Scientist: The target is a bacterial putative restriction endonuclease domain-containing protein, possibly just one domain of it: MTQALTKLITFDEFIEWYPEDSEVRYELHDGVIVEIPKPRGKHSKVAGFGIKHLNIAIATLNKEDIWFIPRESIVKTSEGKSGYEPDIIVLDETSLVNETRWESQSIIETATSVKLIVEVVSTNWRDDYSKKSADYEEMGIEEYWIIDHEGLGGKRFIGDPKQPTISVYQLIDGEYQITQFRDDDRIISPTFPTFNLTAKQIFNAHLDS

The starting design is a 67-residue minibinder: MTSEEKLEAIREFRDWFHENWGRGDYSNDAIYYVAEQYFVAKLGPEKFDEMFEDDEDLDLLYAVVRE

The predicted pose of the binder on its target:
Amino acid sequence: MTQALTKLITFDEFIEWYPEDSEVRYELHDGVIVEIPKPRGKHSKVAGFGIKHLNIAIATLNKEDIWFIPRESIVKTSEGKSGYEPDIIVLDETSLVNETRWESQSIIETATSVKLIVEVVSTNWRDDYSKKSADYEEMGIEEYWIIDHEGLGGKRFIGDPKQPTISVYQLIDGEYQITQFRDDDRIISPTFPTFNLTAKQIFNAHLDS
Amino acid sequence: MTSEEKLEAIREFRDWFHENWGRGDYSNDAIYYVAEQYFVAKLGPEKFDEMFEDDEDLDLLYAVVRE
């Protein structure tokens, strides 16, 4: 049974519905099951480059034994309305004692387990800039990145004219404050001060020069 | 897509939505995500993004679905 339902469902209903051997990945968005498109190669290379350099930054911070990037996770948002599979998530192993469904189902339900969430933009950019950013803020996720390597985001989010942009959201007093990086700007991350790349280096990750 | 073509497509979605999801007290976000799945299947993701580039297009979607 791989067809989406035509009614709103809870997060627990979504997890029970989710096929165990699914060839398709799904998210839950406000009770609506959403099929996640297969990533294009450029998206995959940008995400892989991000993972590589985040692991380097973690090691440089001497955190490699307690901070890690899992292969898969599902982030349950407030009150079970949504469940996301972020492109990259950095978790704190020492905080996972409070995640009752981590061991059995790879589910993250609390912000204290999360050091960073990164989304790499493909189609459907409104998810990253509007809904997910609001949900992660409400959960209390301390830092969230949007890597918009093709400049797809709406003008009110990335400016006019549109251009490739990395947005770093930092939670300050319960509200996200946004800093954007373009071209030769060095990425500034409060959580990863050792992260040592420019925006352009990330955008050009697929070119392998 | 002209404004007239866009409105007709949204009205077609409304009729489909009422038939398949039923009438109910849906949030704008729920309507958006159902519309996303519907239009991506019919038009592809690039055309969906183009069709709803402006927030006014989303406001129209929400209003028409609630007729």

How does it sit?

Colleague: Every structure and every effect on binding here is computed, not measured. The binder's second helix lays Y33 against target H29, V32, V34 and K131. From the first helix, W21 rests on target T6, K7 and L8, while binder Y32, D55 and L58 gather around target R126.

Scientist: With that as the template, what does Y to I at position 33 do?

Colleague: Predicted binding is greatly reduced. Isoleucine cannot make the tyrosine's hydrogen bonds to target H29 and D127, but with no reliable pose for this variant, the cause is uncertain.

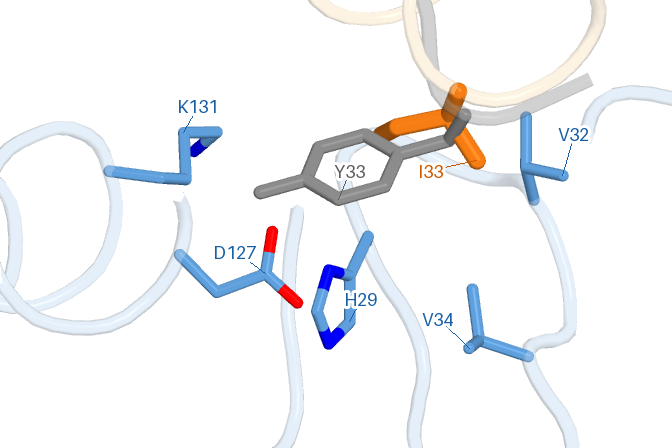
Y to I at position 33, with the old side chain gray, the new one orange, and target H29, V32, V34, D127 and K131 blue. Throughout, dashed lines are the polar contacts of just the one model drawn; the text follows the consensus of the predictions, so the two can differ.

Scientist: And L to R at position 58, in the fourth helix?

Colleague: Computed binding goes far down, and the binder cannot be placed with confidence. Leucine lies against target R126, so an arginine here may be repelled.

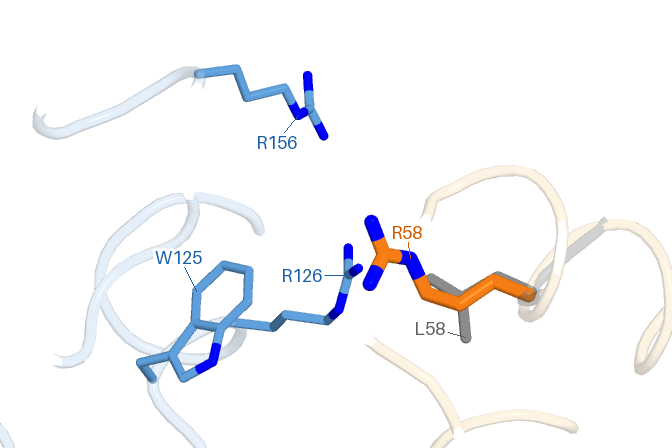
L to R at position 58, overlaid on the template's pose, near target W125, R126 and R156.

Scientist: What about D to Y at position 29, in the second helix?

Colleague: A large predicted loss. Aspartate forms a salt bridge with target K131, though it also sits near the like-charged target D30. Tyrosine gives up that bridge, and no dependable pose shows what it does instead.

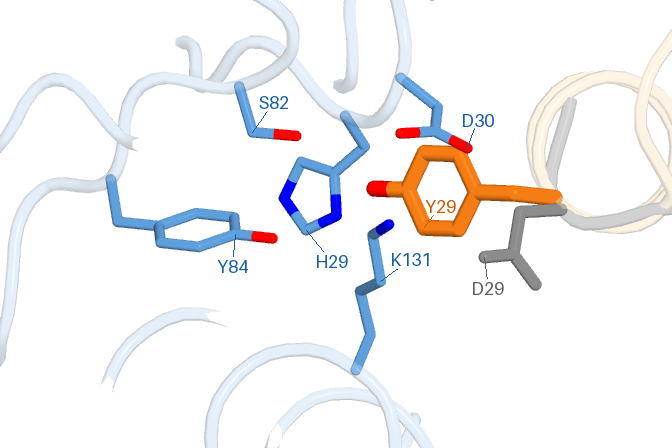
D to Y at position 29, overlaid on the template's pose, near target H29, D30 and K131.

Scientist: E to V at position 46, in the third helix?

Colleague: Predicted binding is essentially unchanged, so the template stays. A salt bridge to target R40 gives way to a glancing contact with target T123, suggesting that the bridge adds little.

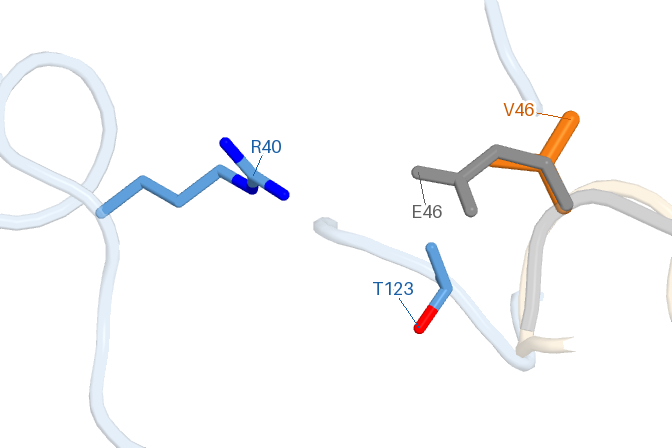
E to V at position 46, with target R40 and T123.

Scientist: How does D to W at position 29 fare?

Colleague: Predicted binding is much stronger, and this becomes the template. Tryptophan lies against target D30, S130 and K131. Elsewhere, binder Q37 moves its hydrogen bond from the backbone of target E35 to that of target I33. Relieving repulsion from D30 may help, but tyrosine removes the charge too, so the indole's particular fit probably matters.

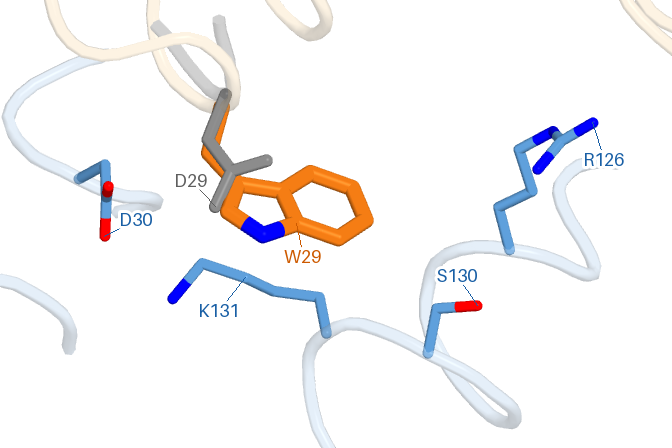
D to W at position 29, beside target D30, S130 and K131.

Scientist: On that template, Y to R at position 32?

Colleague: Computed binding drops steeply, leaving no trustworthy pose. The tyrosine hydrogen-bonds to target N124 and leans on target R126, where another positive charge may be unwelcome.

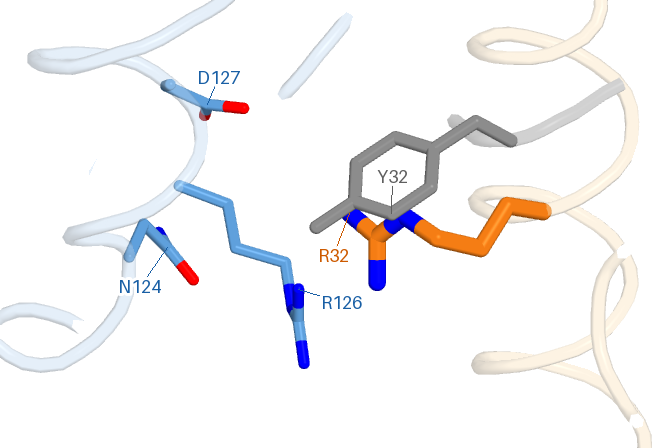
Y to R at position 32, with target N124, R126 and D127.

Scientist: What of Y to I at position 26, in the loop before the second helix?

Colleague: Predicted binding is far weaker. The ring rests on target L8, and a shorter, branched side chain might not reach it, though the variant's placement is uncertain.

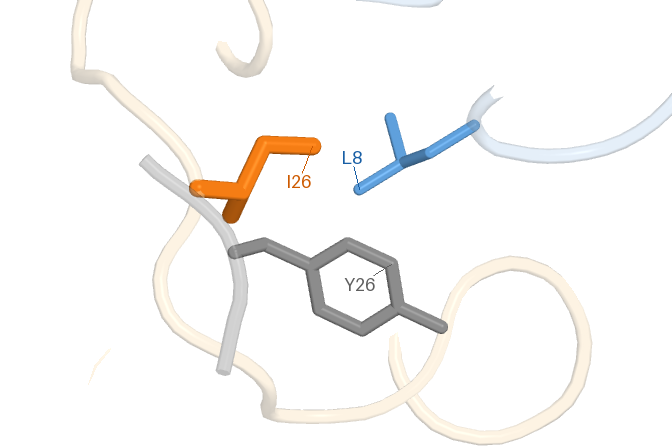
Y to I at position 26, beside target L8.

Scientist: And W to V at position 21?

Colleague: That brings a large predicted loss. In this template, tryptophan spans target T6, K7, L8 and V32, while valine reaches only T6. The second helix also sheds contacts, so the big ring may help seat the whole binder.

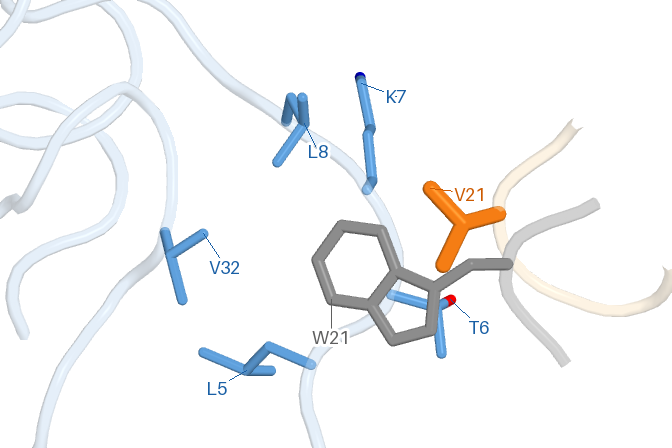
W to V at position 21, with target T6, K7, L8 and V32.

Scientist: What happens with S to A at position 27?

Colleague: Predicted binding is sharply reduced, with no convincing pose. Alanine lacks the hydroxyl that hydrogen-bonds to target D30, a link that plausibly anchors the binder's loop.

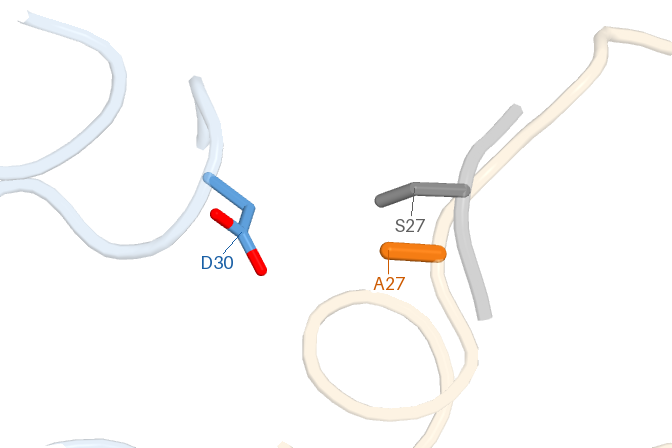
S to A at position 27, beside target D30.

Scientist: The next round is W to Y at position 21. How does it compare?

Colleague: Computed binding goes down, though less than with valine. Tyrosine keeps target T6, K7 and L8 but misses V32, and the second helix loses the same contacts. A smaller ring seems only a partial substitute.

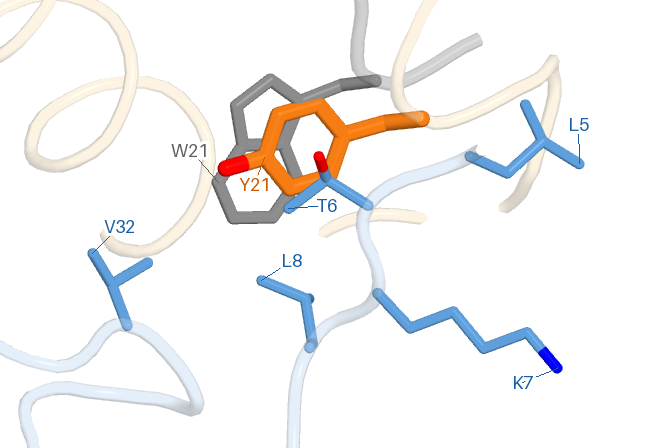
W to Y at position 21, with target T6, K7, L8 and V32.

Scientist: E to R at position 36, in the second helix?

Colleague: Predicted binding is improved, and the mutation joins W29 in the template. Arginine keeps the hydrogen bond and packing with target N124 and adds a salt bridge to target D127. That pairing probably outweighs binder Y32 losing its hold on N124.

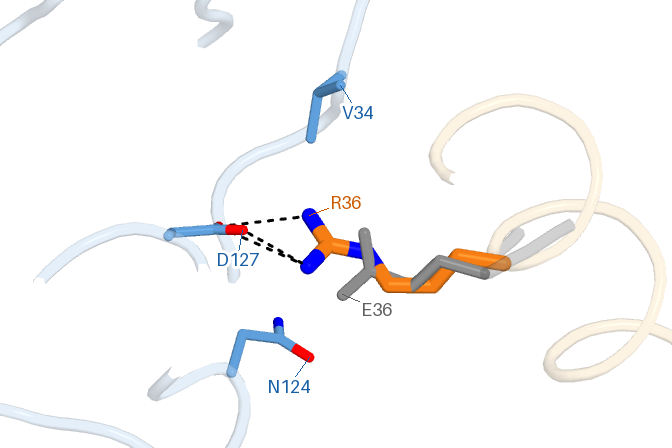
E to R at position 36, near target V34, N124 and D127.

Scientist: From there, Y to A at position 33?

Colleague: Predicted binding is much weaker. Alanine touches only target V32, giving up both hydrogen bonds and the packing against target H29, V34, D127 and K131. A methyl group is probably too small to fill this space.

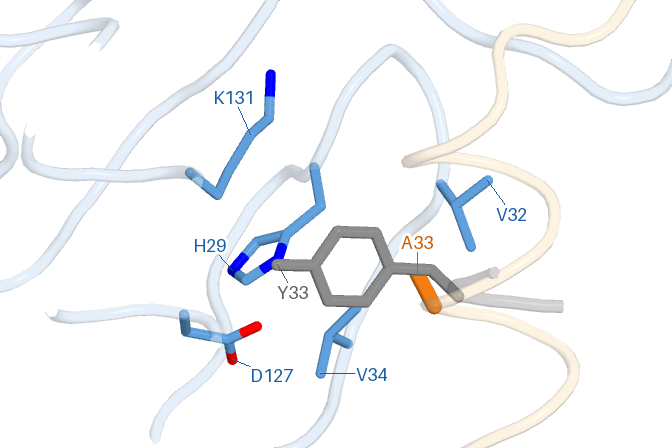
Y to A at position 33, with target H29, V32, V34, D127 and K131.

Scientist: How about W to E at position 29?

Colleague: Computed binding falls a long way. Glutamate still meets target D30 and K131 but loses S130, and binder Y33 parts from K131. The likely costs are a smaller surface and a negative charge back beside D30.

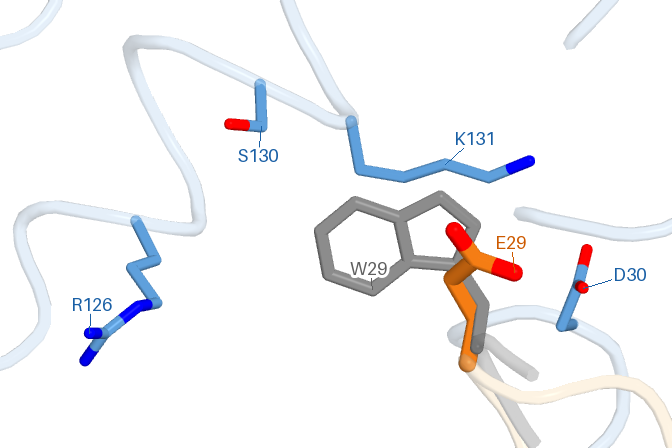
W to E at position 29, beside target D30, S130 and K131.

Scientist: And R to N at position 36?

Colleague: Predicted binding is reduced. The short, neutral asparagine only grazes target N124 and cannot form the salt bridge to target D127, which suggests that arginine's reach and charge are useful.

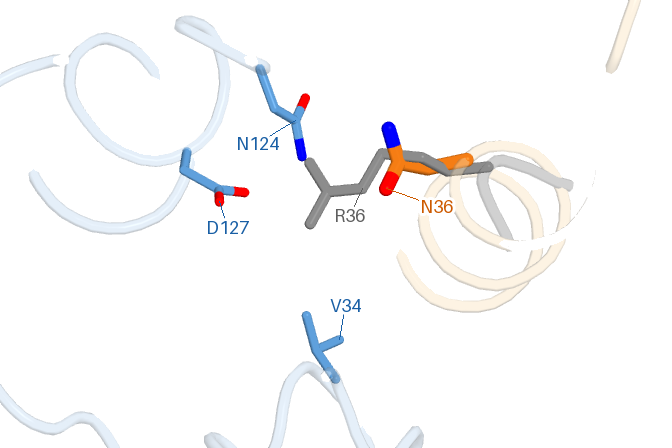
R to N at position 36, near target V34, N124 and D127.

Scientist: What does D to E at position 55 do, in the fourth helix?

Colleague: It leaves predicted binding about the same, and the template keeps aspartate. Either acid pairs with target R126 and R156, and glutamate's extra packing against R156 brings no evident benefit.

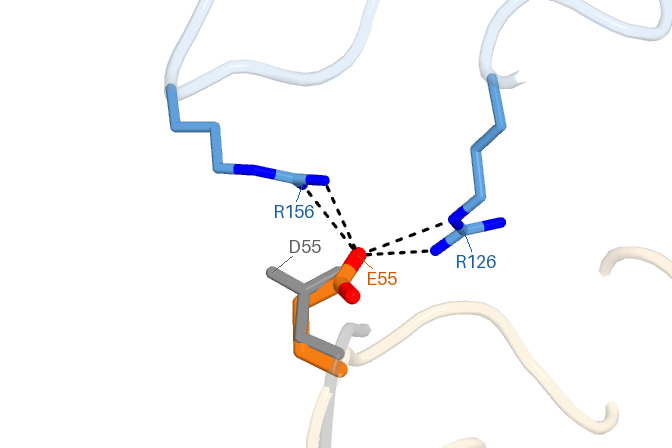
D to E at position 55, with target R126 and R156.

Scientist: What about Y to I at position 33 on the current template?

Colleague: Computed binding goes up, and the mutation is kept. Isoleucine loses the hydrogen bonds to target H29 and D127 but still fits against target H29, V32 and V34. Binder W29 leaves target S130, gains a hydrogen bond to H29, and presses against H29 and R126, perhaps using room the tyrosine vacates. The same mutation is a large predicted loss in the starting design, so its surroundings matter. The contacts point to W29, but binder R36 also differs, and no variant separates the two.

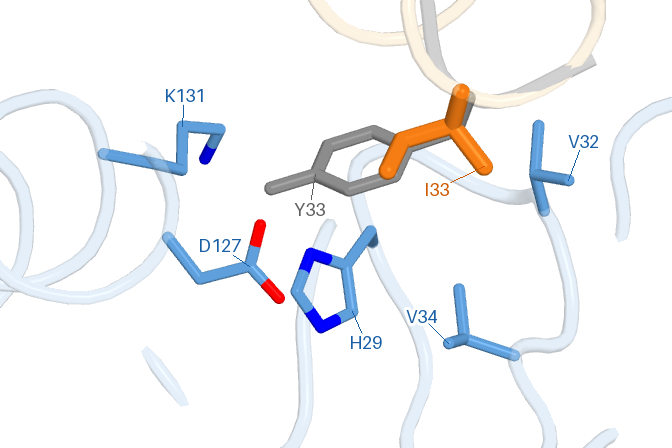
Y to I at position 33, with target H29, V32, V34, D127 and K131.

Scientist: And W to F at position 29?

Colleague: A predicted loss. Phenylalanine stays against target H29, D127 and K131, but no longer reaches D30 or R126 and has no ring NH to bond with H29. Both size and that donor may count.

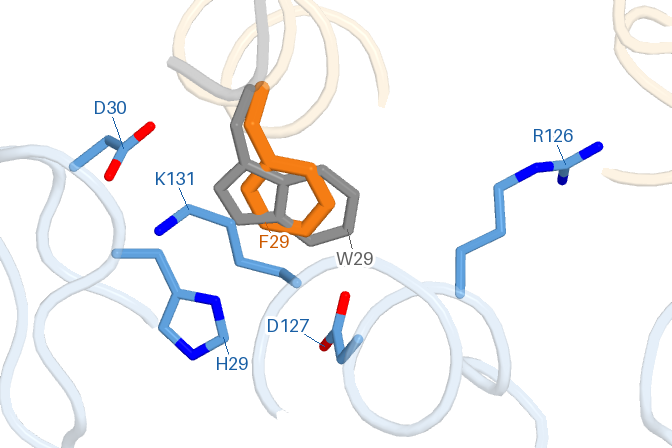
W to F at position 29, among target H29, D30, R126, D127 and K131.

Scientist: Which design comes out best overall?

Colleague: The one carrying W29, I33 and R36, with far stronger predicted binding than the start: MTSEEKLEAIREFRDWFHENWGRGDYSNWAIYIVARQYFVAKLGPEKFDEMFEDDEDLDLLYAVVRE

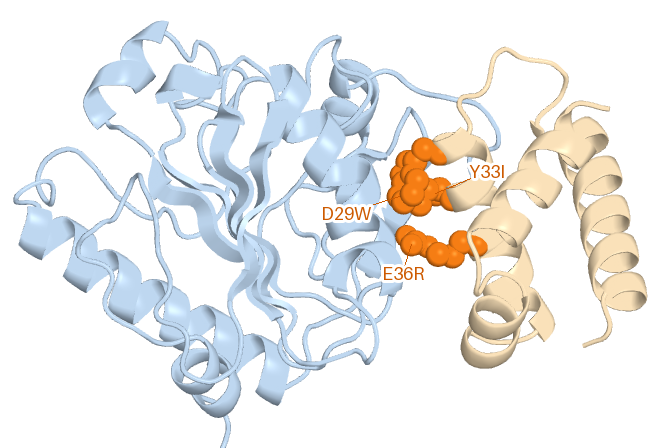
The final complex, with the target pale blue, the binder pale orange, and side chains that differ from the start as orange spheres.

Scientist: So what does this target want from a binder?

Colleague: The predictions favor a second helix with tryptophan at 29, reaching target H29, D30 and K131, and arginine at 36, pairing with target D127. Position 33 needs hydrophobic bulk against target V32 and V34, with isoleucine preferred to tyrosine only in the design that already has W29 and R36.

On one flank, they favor binder W21 and Y26 against the target loop around L8, plus the S27 hydroxyl for target D30. On the other, they favor binder Y32, L58 and either acid at 55 around target R126, while the salt bridge from position 46 looks dispensable. They argue against arginine at 32 or 58, smaller side chains at 21, isoleucine at 26, alanine at 27 or 33, asparagine at 36, and acids or single rings at 29.